A glutamate on a short helix stood at the centre of this site, flanked by alanines and more acidic side chains, with a strand running alongside. The target was ketohydroxyglutarate aldolase from Micrococcaceae, possibly just one domain of it, and the binder was a nanobody. All the structures and binding outcomes you will meet here came from computation, not measurement.

The target sequence: MSQRVTVTLTEPYAERSAEVAEQLATAGMTVERVLPTLAMVTGTIAPERLAGLEAIGGVASVTAEQIYHLPDPDSGLQ

The starting nanobody, numbered sequentially rather than by an antibody scheme: DVQLQASGGGSVQAGGSLRLSCVASQNIDSFVTMGWYRQVPGSQRERVALIGKRITSYAGSVEGRFTISRDNAKNSIYLQMNNLKPEDSAVYYCRALLYQAYWGQGTQVTVSS

Predicted starting complex, target first:
Amino acid sequence: MSQRVTVTLTEPYAERSAEVAEQLATAGMTVERVLPTLAMVTGTIAPERLAGLEAIGGVASVTAEQIYHLPDPDSGLQ
Amino acid sequence: DVQLQASGGGSVQAGGSLRLSCVASQNIDSFVTMGWYRQVPGSQRERVALIGKRITSYAGSVEGRFTISRDNAKNSIYLQMNNLKPEDSAVYYCRALLYQAYWGQGTQVTVSS
């Protein structure tokens, strides 16, 4: 299950934003947008890898929201 | 507007090799990352390989068998796929990240036992 995540960066420079976005991608984030003027990188990540993003240099904060996901009909989970 | 054209798919027997190519419509020097994803029907696309300015990364299931590379002069990336297995059969997609993500059209890879 993937979560939508917004990563706020410590610095808004385009070069630094791209460098941090590359590191986020290596840590397992599927980066969808790089927004240097807002100092943000957005995308999705598996929930178990979320905490690893916070340790990356240049990351000020990580905010996650649940991607809407219906239970697998075979699982019985709700 | 970034356009990506993937090619090089086909049918091979297990143990064989294929090389995929993806040509971008602009200089790839400015991209944050490029990569290859694959999808079998009924499943989500999964990352196969990623290339950036300082890194390469592979899915565990392909590490040691697949190699991603970049040729900036040709605005292209490649995926060299060696020792192919039936489970590598999928539609392969090229993806590029600039300020947003762009996808190419898929190219089918079919590996028979």

That glutamate was the target's E22. The nanobody surrounded it with V32 and T33 from CDR1 and K53, R54 and I55 from CDR2, while CDR3 lay along the target's strand from V31 to V34. Each mutant was made from, and compared with, the best design so far, which I'll call the working design.

We begin with V32A+L98A, which gave a large predicted loss. In CDR1, V32 had rested against the target's A18, A21 and E22, while L98 in CDR3 only grazed V34. The mutant could not be placed reliably. Shortening V32 may have left a gap against the helix, but the pair could not settle that.

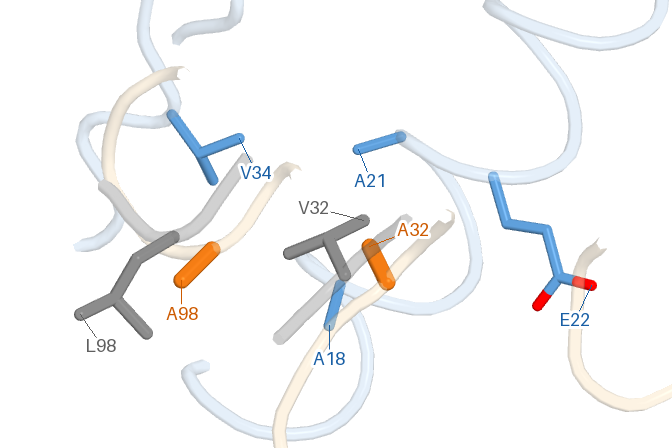
V32A+L98A near the target's A18, A21, E22 and V34, with old side chains gray, new ones orange and target residues blue. These views use one predicted model apiece and draw its polar contacts as dashes; the text counts only contacts that most of the models share.

Y99D, in CDR3, left predicted affinity about unchanged. Aspartate gave up the tyrosine's contact with the target's P36 but kept the backbone hydrogen bond to V34, so the ring seemed dispensable.

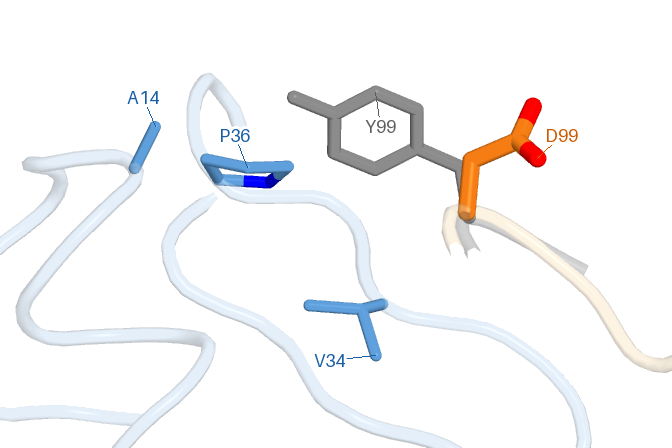
Y99D with the target's A14, V34 and P36.

L98M+A101H was predicted to destabilize the complex severely. A101, also in CDR3, had paired its backbone with the target's E32, and the mutant had no dependable binding mode. Histidine may have crowded that pairing, though L98 had changed too.

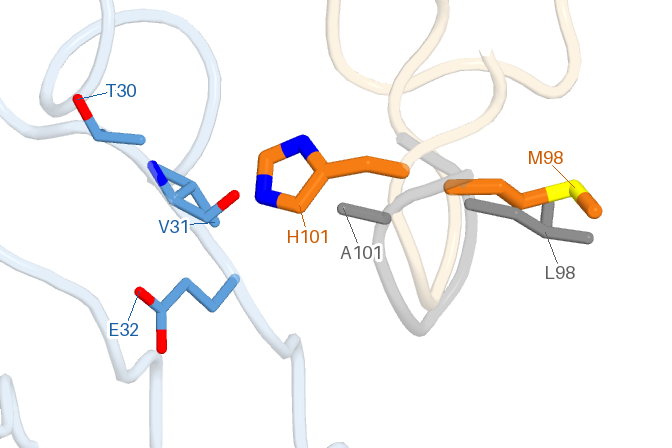
L98M+A101H beside the target's T30, V31 and E32.

With G52D, predicted affinity decreased sharply. This CDR2 glycine had just brushed the target's E22, and the mutant's placement was uncertain. Aspartate plausibly brought both bulk and negative charge too near that glutamate.

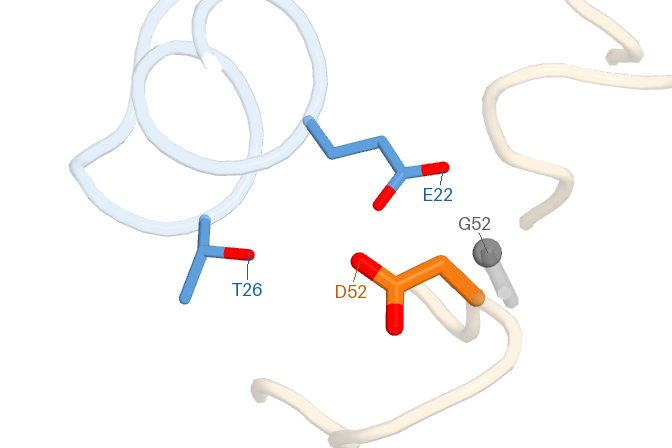
G52D near the target's E22 and T26.

S57N, further along CDR2, produced a predicted gain and became the working design. Serine had made no lasting contact, whereas the longer asparagine just reached the target's T26. So faint a touch explained the gain only in part.

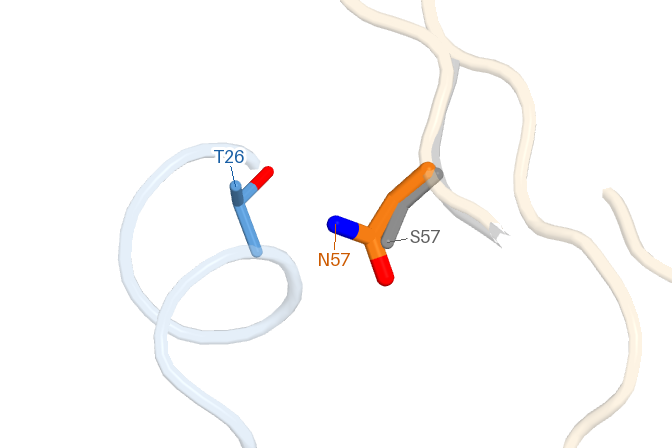
S57N and the target's T26.

For R54S, the result was a predicted loss. The backbone hydrogen bond to the target's E22 survived. However, arginine had also formed a salt bridge with E22 in the starting model, so removing positive charge beside an acidic helix was a likely cost.

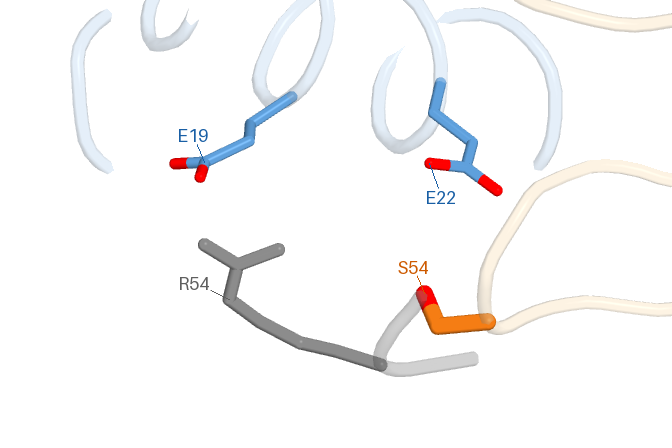
R54S facing the target's E19 and E22.

T56I+Y99E was predicted to stabilize the complex, and both substitutions joined S57N in the working design. Neither threonine nor isoleucine at CDR2 position 56 touched the target consistently, and E99 kept the backbone bond to V34. The contacts revealed neither the reason nor which substitution mattered.

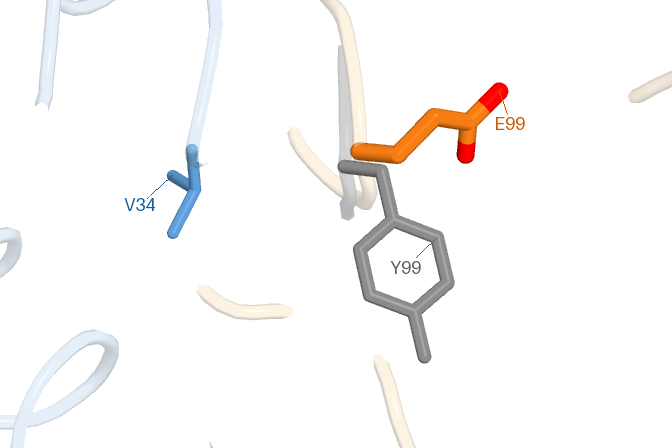
Y99E next to the target's V34.

Predicted affinity decreased steeply with S30N+E99F. Position 30, in CDR1, had no persistent contact before or after, while F99 retained the bond to the target's V34 and added contact with P36. Nothing there accounted for the loss.

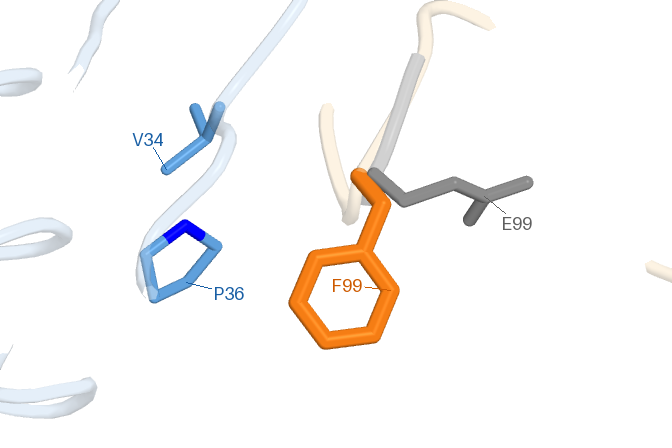
E99F with the target's V34 and P36.

R54E+L97I brought a large predicted loss. R54 had lain against the target's E19 and formed a salt bridge with E22, and L97 in CDR3 had covered V31 and V34. No convincing complex emerged. Charge repulsion was a natural suspect, but branching at 97 could also have spoiled the fit.

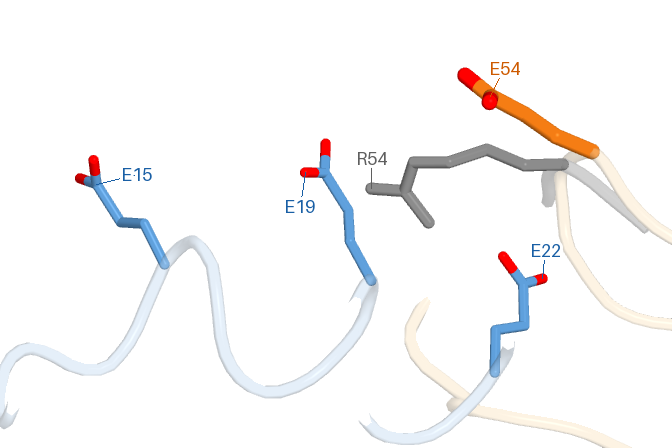
R54E opposite the target's E15, E19 and E22.

T33I+E99V made little difference to predicted affinity. I33 pressed on the target's E22, which threonine had only skimmed, and V99 preserved the backbone bond to V34. Meanwhile L97 gained contact with the target's E32 as R95 lost its salt bridge there, so the changes may have cancelled.

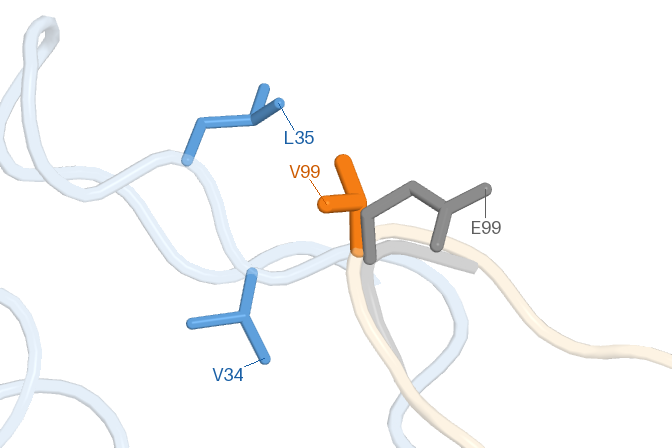
E99V beside the target's V34 and L35.

I55F was predicted to destabilize the complex greatly. Isoleucine had nestled against the target's E22, and the mutant found no trustworthy position. An aromatic ring was probably too bulky for that spot.

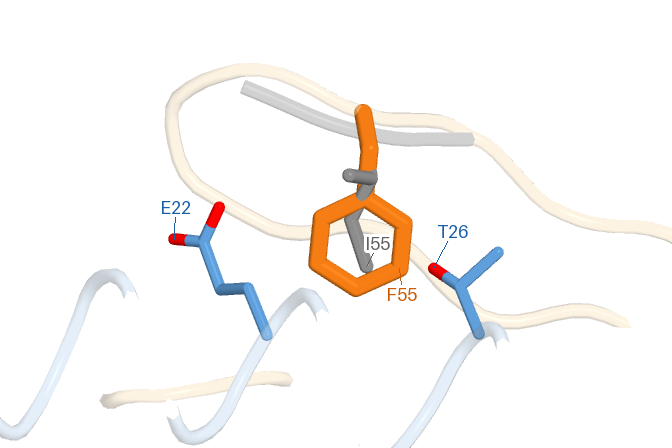
I55F, laid onto the earlier design's pose, near the target's E22 and T26.

With Q100R, in CDR3, predicted affinity decreased. Glutamine had lightly touched the target's E32 and R33, whereas arginine lay against R33. Bringing positive charges together may have outweighed a salt bridge gained between the binder's R54 and the target's E19.

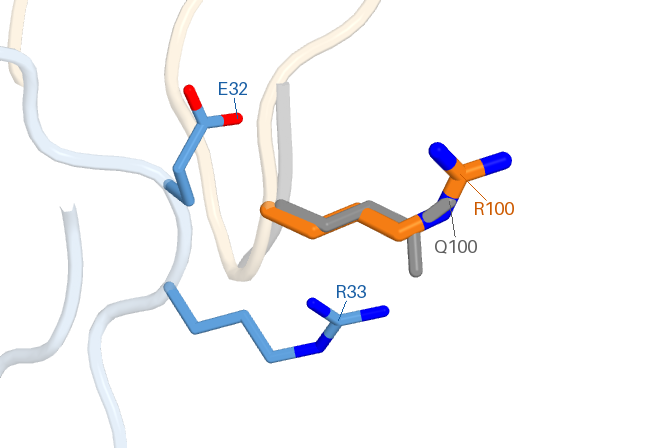
Q100R with the target's E32 and R33.

R54D resulted in a large predicted loss. The backbone bond to the target's E22 remained, but the salt bridge and the E19 contact disappeared, leaving like charges close together despite added helix contact from the binder's V32. Alongside the milder loss with serine, this suggested that removing the positive charge hurt and reversing it hurt more.

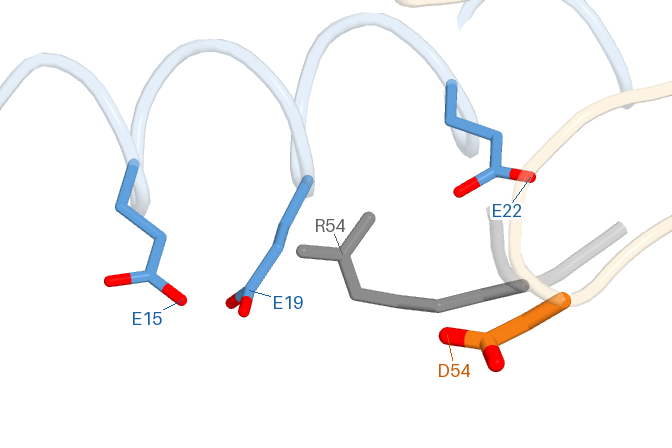
R54D facing the target's E15, E19 and E22.

For R95Y+L97F, predicted affinity decreased drastically. In CDR3, R95 had hydrogen-bonded to the backbone of the target's V31 and formed a salt bridge with E32, next to L97's hydrophobic contacts. The mutant's pose was unreliable. Lost charge, aromatic bulk or both could have been responsible.

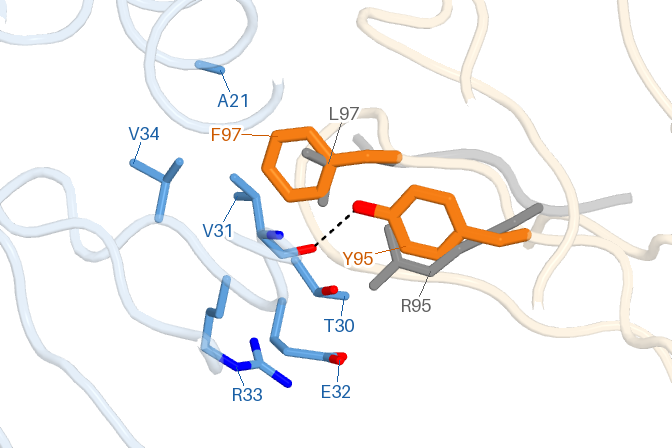
R95Y+L97F near the target's A21 and strand residues T30 to V34.

L50I+Q100P was predicted to destabilize the complex heavily. L50 in CDR2 had leaned on the target's A25, Q100 had sat by the strand, and the mutant could not be positioned with confidence. Proline may have distorted the backbone pairing on either side, or isoleucine may have fitted A25 poorly.

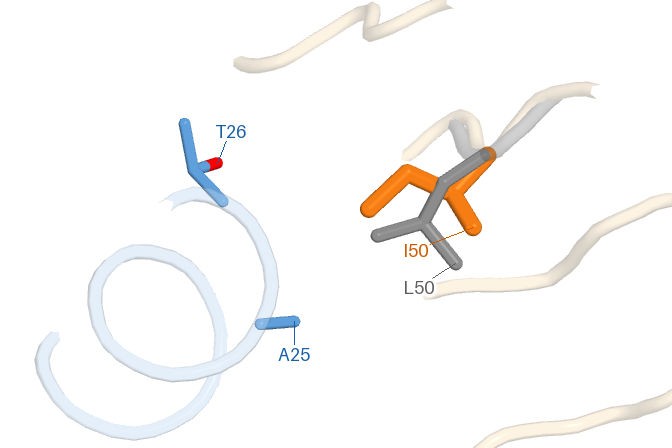
L50I, laid onto the earlier design's pose, beside the target's A25 and T26.

E99F on its own gave a predicted loss. Again the backbone bond to the target's V34 held and the ring reached P36, so these contacts did not explain it. The decline was smaller than with S30N+E99F, suggesting that S30N had added a penalty.

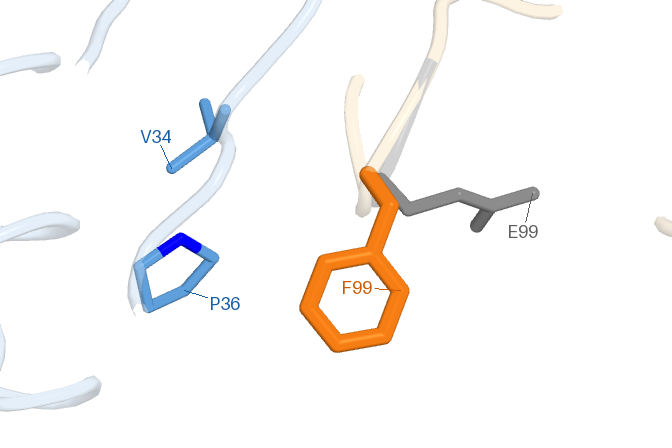
E99F alongside the target's V34 and P36.

L98M left predicted affinity essentially level. Methionine grazed the target's V34 as leucine had, while L97 gained contact with E32 and R95 lost its salt bridge. This pointed to A101H in the earlier paired loss, although the background had since changed.

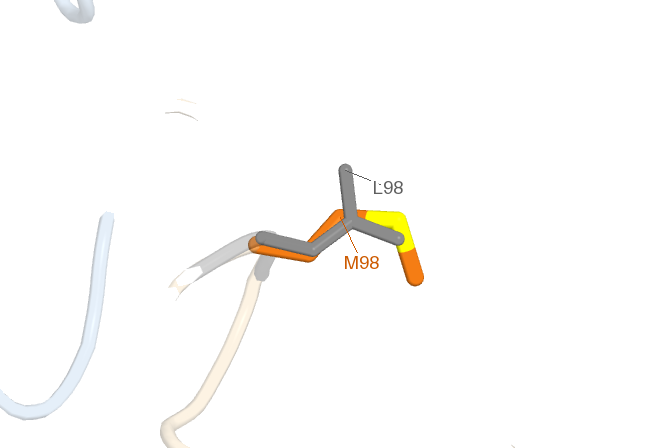
L98M, with no target residue close enough to draw.

Predicted affinity also held steady with L98A. Alanine kept the marginal contact with the target's V34, and the same exchange occurred at E32. With the same caution about background, V32A became the likelier cause of the first mutant's loss.

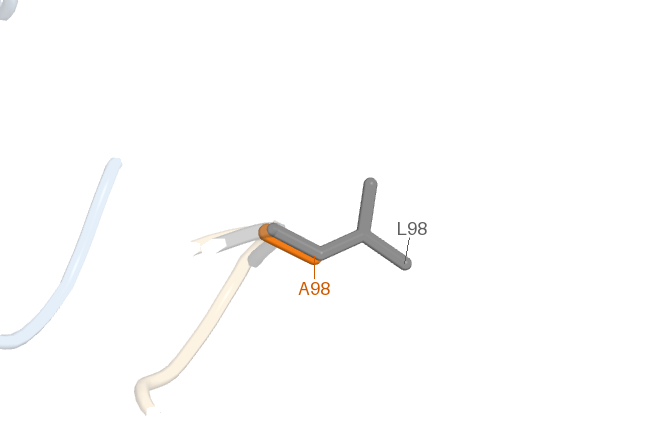
L98A, with no target residue near enough to show.

L98I yielded a predicted gain and became the working design. Isoleucine, too, only brushed the target's V34, so the contacts offered no explanation. Its branched side chain may have favored an extended CDR3 backbone.

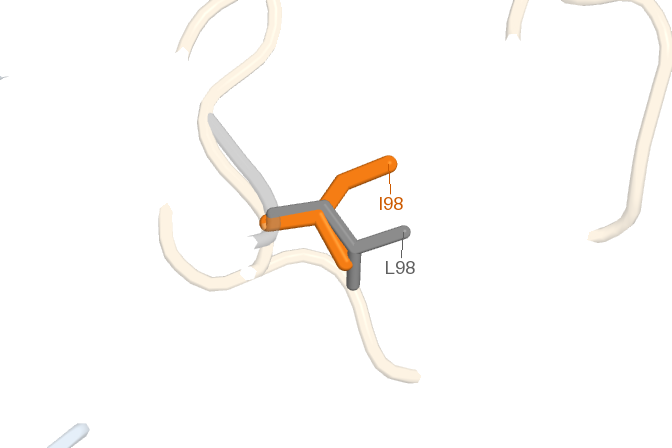
L98I, with no target residue within drawing range.

That made T56I+S57N+L98I+Y99E the best design overall, with a confidently modelled interface and a large predicted gain over the start.

Its sequence: DVQLQASGGGSVQAGGSLRLSCVASQNIDSFVTMGWYRQVPGSQRERVALIGKRIINYAGSVEGRFTISRDNAKNSIYLQMNNLKPEDSAVYYCRALIEQAYWGQGTQVTVSS

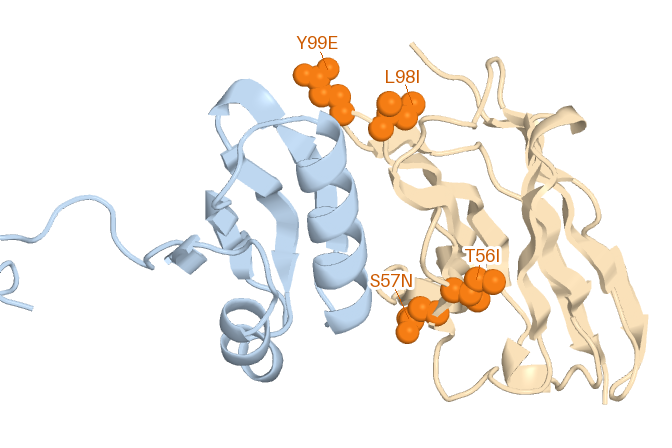
The final complex, with the target pale blue, the binder pale orange and side chains that differ from the start as orange spheres.

So what did this target want? At its acidic helix, the predictions favored a positive side chain at binder position 54, bridging to E19 and E22, and compact neighbors: glycine at 52, isoleucine at 55 and probably valine at 32. The binder's K53 backbone also bonded to E22, L50 covered A25, and framework R47 bonded to the backbone of A25 and M29.

Along the target's strand, the favored design paired the backbones of binder residues 99 and 101 with V34 and E32, set R95 against E32, and laid L97 over V31 and V34. These side chains at 95, 97 and 101 were changed only alongside others, so their individual worth remained uncertain. The gains came at the margins, from asparagine at 57, isoleucine at 98, and isoleucine at 56 together with glutamate at 99.

The predictions argued against acids at binder positions 52 and 54, phenylalanine at 55 or 99, arginine at 100 and probably histidine at 101. They favored keeping the central contacts intact and varying the residues around them.